A binder for this site has to cover a spread of greasy leucine side chains while also accommodating the arginines, lysine and glutamates around them. Burying nonpolar surface is generally favorable, but stripping water from a charge is costly unless the charge finds a partner. The target was an HxlR family transcriptional regulator from a Streptomyces species, and the starting design was a 92-residue minibinder with three helices. All structures and binding effects described here were computed, and none was measured.

Target sequence: MGRRRFAEFQKTGAPSDVLAKRLDVLVDEGLLCRRPYREPGKRIRHEYLPTEAGQDLLPILAALMAWGDQHRPTGRGPATFCIDEETGRPTRLAFTDGQRPVLESRRIRMLHHPEGGPCPTP

Starting binder sequence: DEEKIVELIVRALYKLAKFLGELFEFHKDNPEVAFIEALIYLERAFSIVLRFIKSKKNGKDDDKPFEKEFKELEKEFDEIEKNMEKEEEEEQ

The two are predicted to dock like this:
């Protein structure tokens, strides 16, 4: 069960030729890679995986959304939050002077934050 | 002039942030898909900004093509948000 199949991206309604071109741009830029897979009795298909470079855009996304939450609030609270996949603990962006361990972005996942739910804090 | 361009970029960044929030809600059971789709739209927004910056460094003064691209991206966000709302209604 590939969660990153082409069909999953089609659920937002993008035409298949447009979607394929957009994913190809990310592959050509080195932000995604394709991984072949085959289910028994089916033709070979591909799933898409973030590369290290692609995963390292997570801090930019997190900063953008935090900026929007802070300076253009909707009244519904934060839309997402980030967790450390290994511990399940919420995280936030911070600068460091090198005195503390810095988590690698591949350990971080951005999740939907339910409207009116508690705001996780580190 | 320069203030109007900055205002356009800031508005586009807010619209992108809002759109990404809707995208993560839509894919709440598949956040890896939401992340990859977020990369698509981040790359598209960056591409417009970078081409605008290069255009200014080359001495070109016509901002209208970039204004049009930002507005078209915002329209695309609106269309996708409507489709996601429709899909959620069909799954009720």
């Amino acid at each position: 069960m590939g969660r990153r199949r082409f069909a999953e991206f089609q659920k937002t309604g993008a035409p298949s030729d447009v979607l394929a071109k957009r994913l190809d741009v990310l592959v050509d830029e080195g932000l995604l890679c394709r991984r072949p897979y085959r289910e028994p009795g089916k033709r070979i298909r591909h799933e898409y995986l973030p590369t290290e470079a692609g995963q390292d855009l997570l801090p930019i996304l997190a900063a953008l959304m935090a900026w929007g939450d802070q300076h253009r609030p909707t009244g519904r609270g934060p839309a997402t939050f980030c967790i450390d996949e290994e511990t399940g603990r919420p995280t936030r962006l911070a600068f460091t002077d090198g005195q503390r361990p810095v988590l690698e972005s591949r350990r971080i996942r951005m999740l939907h934050h339910p409207e009116g739910g508690p705001c996780p804090t580190p | 002039d320069e203030e109007k361009i900055v205002e356009l970029i800031v508005r586009a960044l807010y619209k992108l942030a809002k759109f990404l929030g809707e995208l993560f809600e839509f894919h709440k059971d598949n956040p890896e898909v939401a992340f990859i789709e977020a990369l698509i739209y981040l790359e598209r927004a960056f591409s417009i900004v970078l081409r605008f910056i290069k255009s200014k460094k080359n001495g070109k003064d016509d901002d209208k093509p970039f204004e049009k691209e930002f507005k078209e991206l915002e329209k695309e966000f609106d269309e996708i948000e409507k489709n996601m709302e429709k899909e959620e209604e069909e799954e009720q």

Each step changed the baseline, meaning the best design up to that point. All changes were in the binder, and residues of the target are identified as such.

The first step changed L to K at position 13, L to S at position 20, F to S at position 35 and L to Y at position 42. It came out far behind in the prediction. In the first helix, L13 and L20 had rested on the target's L64 and M65. In the second, F35 had covered target residues P50, Q55, L58 and L61, and L42 had met target residues L57, I60 and L61. The variant could not be placed reliably on the target. Making this nonpolar face more polar was the likely cause, though no single change could be blamed.

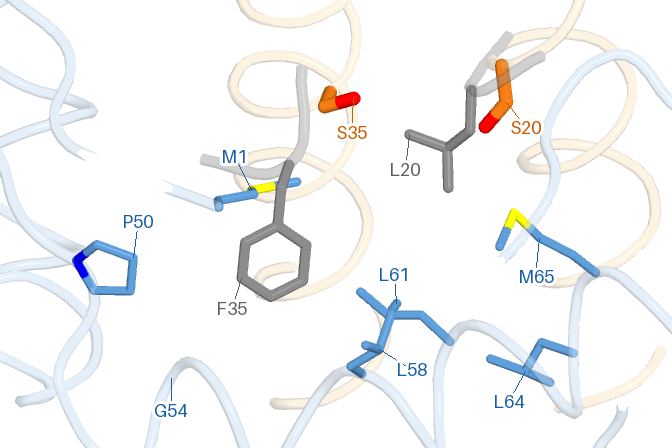
Positions 35 (F to S) and 20 (L to S), with old side chains gray, new ones orange, and target residues including P50, L58, L61 and M65 blue. Each close-up shows one of several predicted models, with close polar atoms joined by dashes; the description keeps to bonds found in a majority of the models.

The next step changed H to F at position 27, P to E at position 31, E to S at position 37 and E to H at position 43, and the prediction put it ahead. At the end of the first helix, F27 settled against the target's T12, which histidine had only grazed. E31 lost proline's contact with the target's L111, and S37 largely withdrew from the target's F9. E43 had lain against the target's V25 and L26, whereas H43 kept the L26 contact and hydrogen-bonded to the target's E29. Replacing an acid near another acid with a hydrogen-bond donor plausibly helped, but the credit belonged to the group. All four changes entered the baseline.

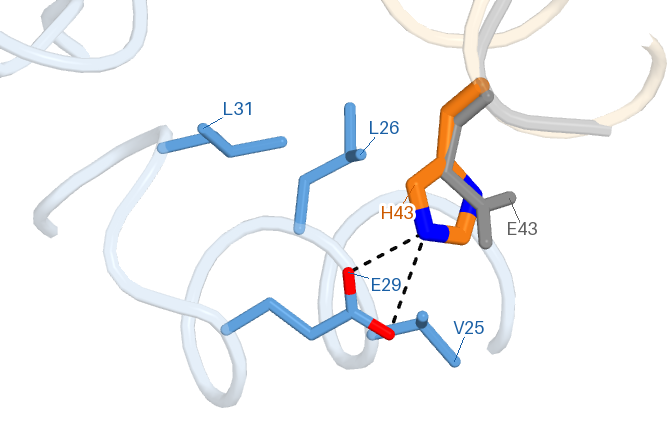
E to H at position 43, beside the target's V25, L26, E29 and L31.

Changing R to A at position 44, in the second helix, also came out ahead in the prediction. R44 had pressed against the target's R22, bringing two positive charges together, while alanine only brushed it. Relief of that repulsion was the likely benefit, and A44 was carried forward.

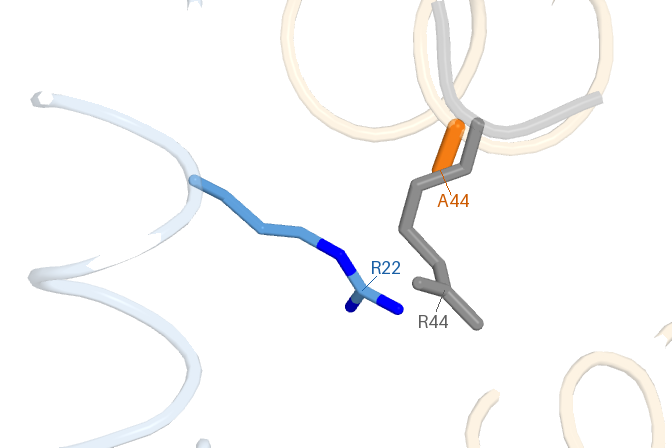
R to A at position 44, with the target's R22.

A step combining L to F at position 20, F to Y at position 24, F to Y at position 26 and L to K at position 39 fell far behind in the prediction. F20 spread from the target's M65 onto L61 and L64, while Y24 kept the target's T80 but lost M65. Y26 left the target's T12 and hydrogen-bonded to the backbone of K11. K39 hydrogen-bonded to the backbone of the target's G54, where leucine had packed against G54 and L57. The binder's neighboring F35 and I36 each lost a contact. Burying a lysine may have cost more than the new bonds repaid, although the other changes could have contributed.

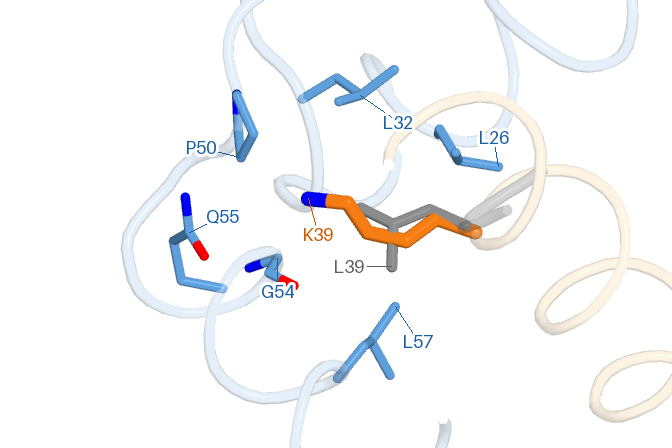
L to K at position 39, among the target's L26, L32, P50, G54 and L57.

With L to Q at position 20 and Y to Q at position 41, the design came out behind in the prediction. Q20 lay against the target's L61 in place of M65. Position 41 only skimmed the target's R22 with either side chain. A polar amide in the greasy surroundings of position 20 was therefore the likelier liability.

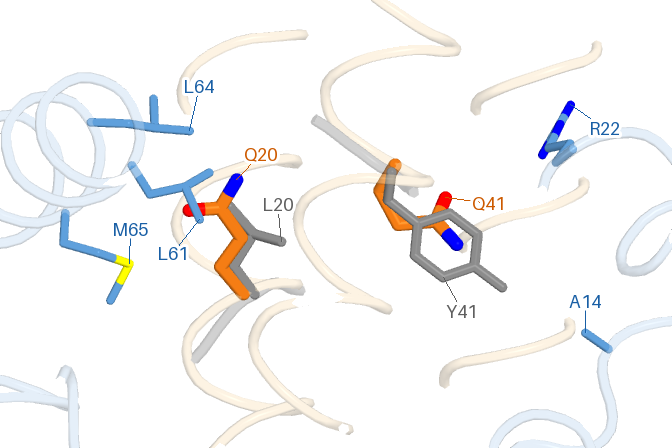
L to Q at position 20 and Y to Q at position 41, with the target's A14, R22, L61 and M65.

Changing I to K at position 36 and I to M at position 40 left the design far behind in the prediction. I36 had been surrounded by target residues R4, F9, L32, Y48 and P50, and I40, a helical turn away, had met target residues R22, L23 and L26. No dependable binding arrangement emerged for the variant. Lysine seemed poorly suited to a largely nonpolar pocket bordered by arginine, but methionine's share of the loss could not be separated.

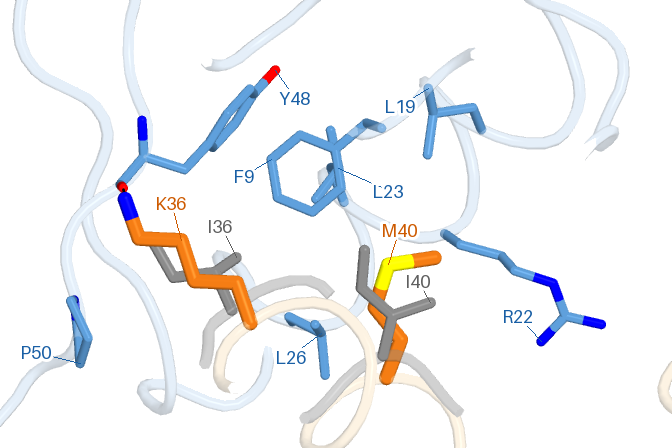
I to K at position 36 and I to M at position 40, with the target's F9, R22, L23, L26, Y48 and P50.

F to Y at position 24, made alone, came out level with the baseline in the prediction. The ring stayed on the target's T80 and exchanged M65 for M110. The added hydroxyl appeared tolerable, suggesting that it had not by itself sunk the earlier combination containing it. The baseline kept F24.

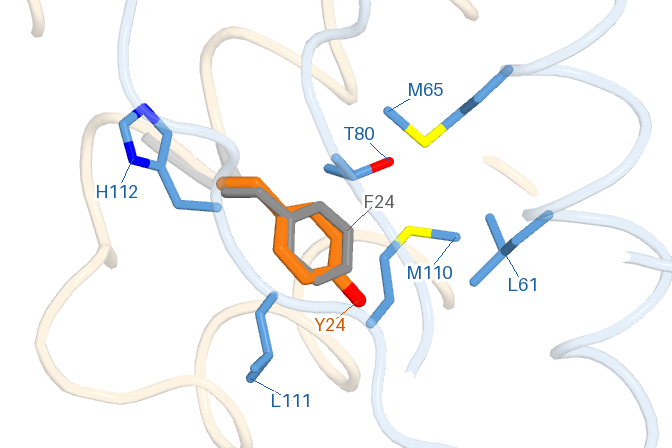
F to Y at position 24, near the target's M65, T80 and M110.

For L to M at position 20, the prediction was about even. Methionine retained the target's M65 and also reached L61 and L64, while the binder's L42 lost its contact with L61. A flexible nonpolar chain seemed to fit, but its wider reach brought no net advantage, and L20 stayed.

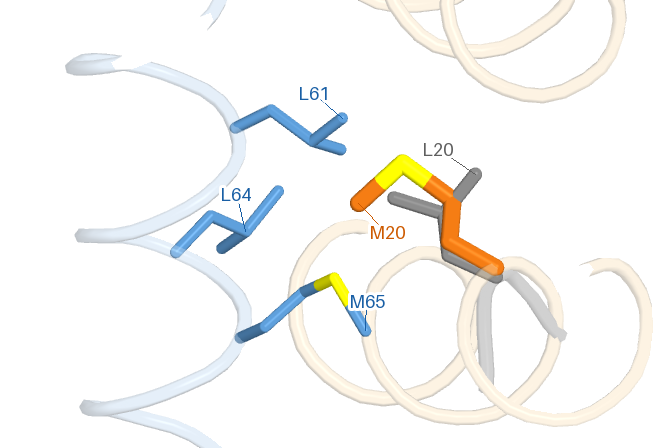
L to M at position 20, against the target's L61, L64 and M65.

The pairing of L to A at position 23 with L to N at position 39 landed far behind in the prediction. L23 had only grazed the target's T12, and alanine had no persistent contact. N39 kept the target's L57 but lost G54. As with lysine, a polar group at position 39 may have been expensive to bury, though shrinking L23 could also have disturbed the binder's own packing.

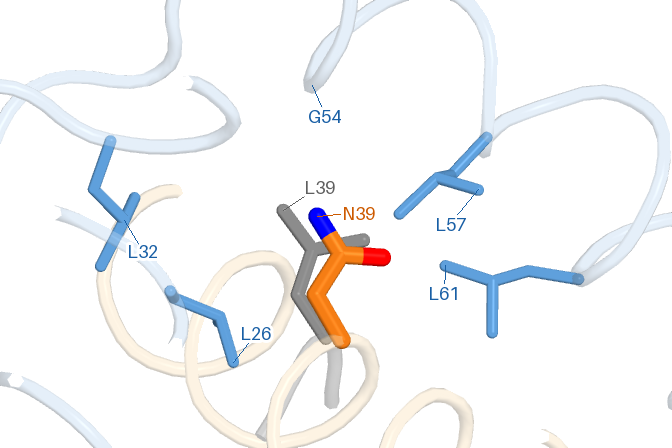
L to N at position 39, with the target's L26, G54, L57 and L61.

Another step changed R to E at position 11, L to I at position 20, V to A at position 33 and Y to N at position 41. It came out level in the prediction. E11 just reached the target's R72, where arginine had lacked a stable partner. I20 preserved the contact with the target's M65, and N41 remained marginal. A33 kept the target's F9 but lost R4 and E8, while the binder's D29 and N30 gained hydrogen bonds to the target's R3. Gains and losses may have canceled, and none of the changes was adopted.

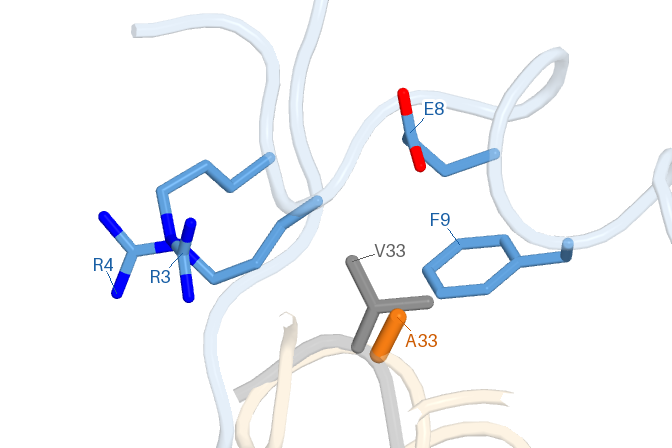
V to A at position 33, beside the target's R3, R4, E8 and F9.

The prediction was essentially unmoved by A to I at position 44. Isoleucine packed against the target's R22 more fully than alanine had, without restoring a positive charge. This suggested that removing the arginine had mattered more than the size of its replacement. A44 remained.

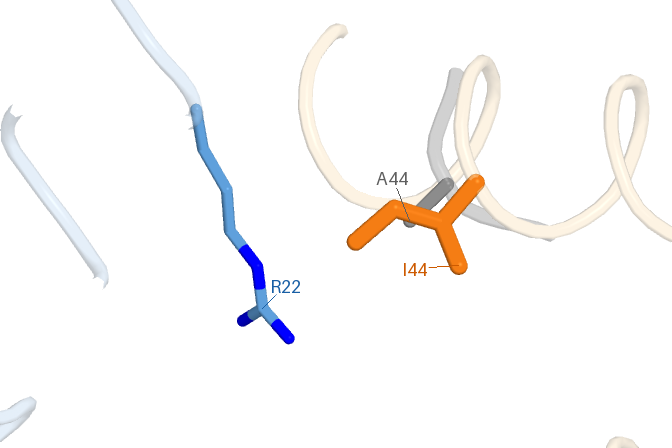
A to I at position 44, next to the target's R22.

I to W at position 40 came out far behind in the prediction. Tryptophan still touched the target's R22 and L26, but traded L23 for V25, and the binder's H43 lost its hydrogen bond to the target's E29. The large ring probably could not sit where isoleucine had, and shifted its neighbors as well. Being nonpolar was not enough here.

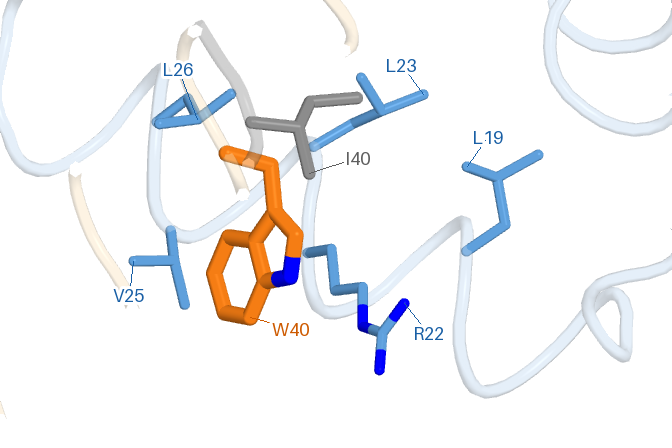
I to W at position 40, among the target's R22, L23, V25 and L26.

Together, R to E at position 11 and L to I at position 39 moved the design ahead in the prediction. E11 formed a salt bridge with the target's R72, and the nearby binder residue Y14 gained contacts with target residues W67, G68 and H71. I39 kept the target's L57 and exchanged G54 for L26, staying nonpolar while changing shape. Either change could have helped, although E11 had previously appeared without a salt bridge or an overall gain. Both joined the baseline.

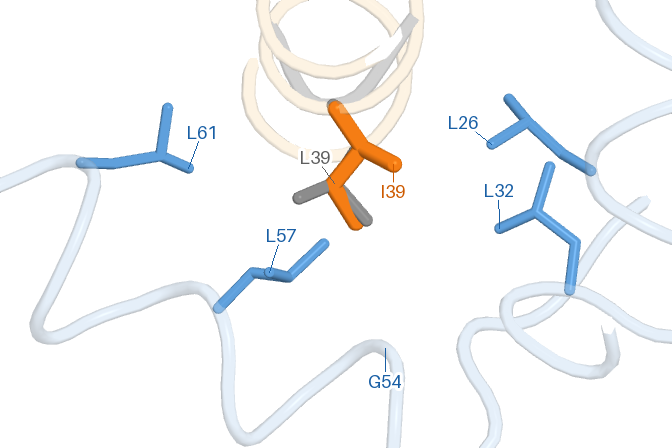
L to I at position 39, with the target's L26, G54 and L57.

A step changing L to G at position 16, V to A at position 33, I to E at position 80 and E to L at position 88 came out behind in the prediction. G16 nearly lost the target's L64, and A33 again kept only the target's F9. In the third helix, E80 stayed against the target's T12 and A14 and added a hydrogen bond to T12, while position 88 had no lasting contact in either form. The E11 salt bridge and part of Y14's packing disappeared. Glycine, which removes a side chain and tends to loosen helices, was a plausible but unproven cause.

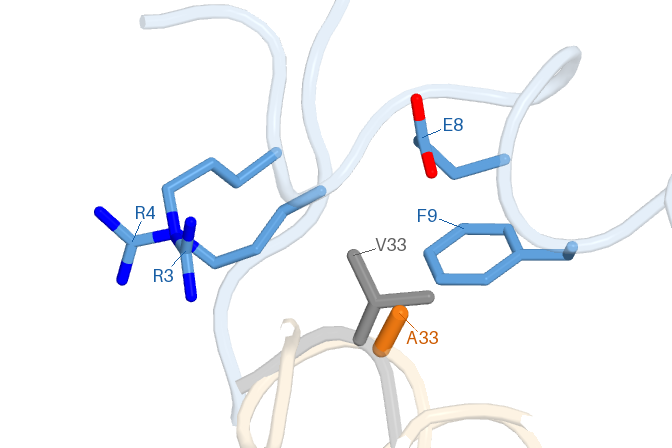
V to A at position 33, shown with the target's R3, R4, E8 and F9.

L to E at position 42 put the design behind in the prediction. Leucine had rested on the target's I60 and L61, and glutamate retained only L61. Farther away, the E11 salt bridge and Y14's contacts with the target's G68 and H71 were lost. An unpaired charge on this nonpolar patch probably unsettled the wider interface.

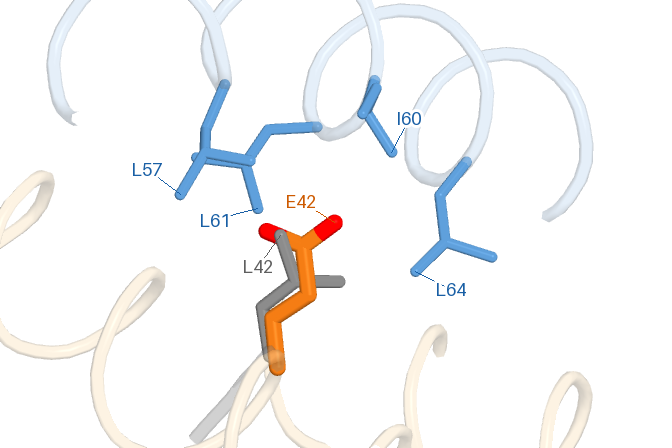
L to E at position 42, facing the target's L57, I60, L61 and L64.

Changing A to S at position 17, A to S at position 38, Y to N at position 41 and I to M at position 80 produced a tie in the prediction. The serines preserved the alanines' contacts with the target's L64 and L61, and S17 added a hydrogen bond to the backbone of L64. N41 gave up tyrosine's glancing contacts, and M80 matched isoleucine on the target's T12 and A14. Small hydroxyl groups seemed tolerable in this combination, but the baseline was retained.

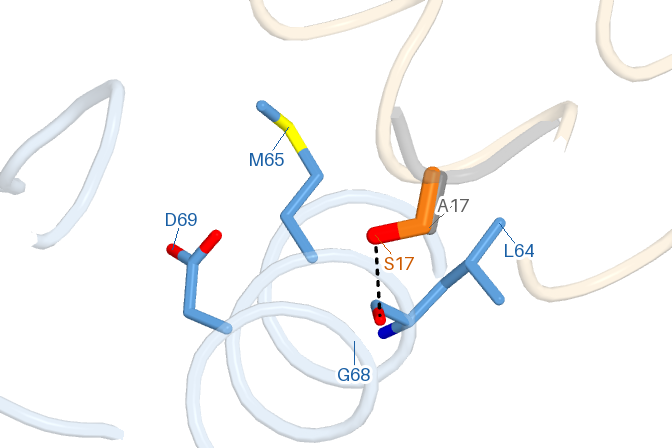
A to S at position 17, near the target's L64, M65, G68 and D69.

The best design overall carried E11, F27, E31, S37, I39, H43 and A44. It came out far ahead of the starting design in the prediction, with a confidently modelled interface.

Final binder sequence: DEEKIVELIVEALYKLAKFLGELFEFFKDNEEVAFISAIIYLHAAFSIVLRFIKSKKNGKDDDKPFEKEFKELEKEFDEIEKNMEKEEEEEQ

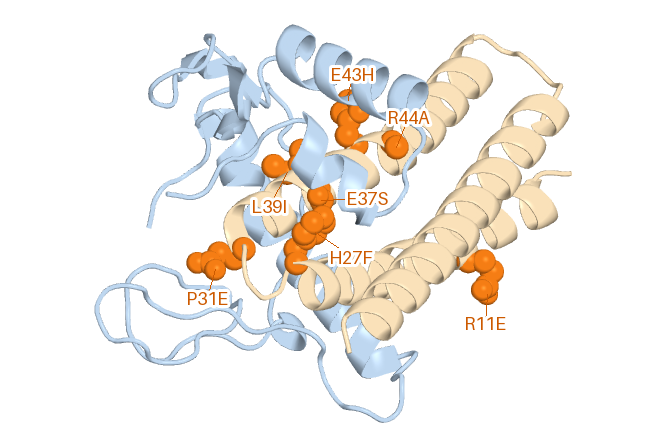
The final complex, with the target pale blue, the binder pale orange and the side chains that differ from the start as orange spheres.

The predictions favored a well-fitted nonpolar face on the binder's second helix. F35 covered the target's P50, L58 and L61, I36 filled the pocket by F9 and Y48, I39 and I40 shared L26, and L42 met I60 and L61. From the first helix, Y14 lay along the target's W67 and H71, L16 and A17 met L64, and position 20 accepted leucine, methionine or isoleucine against M65. Position 24 took phenylalanine or tyrosine, and F26, F27 and I80 gathered around the target's T12.

Around that core, the predictions favored complementary polar groups: the binder's E11, E32 and E76 opposite the target's R72, R4 and R22, and H43 beside the target's E29. They favored an uncharged residue at position 44 and asked little of position 41. They disfavored arginine at 44, tryptophan at 40 and glutamate at 42. Combined changes also argued, less directly, against polar residues at 20, 35, 36 and 39 and glycine at 16. Extra contacts or hydrogen bonds alone did not reliably improve predicted binding.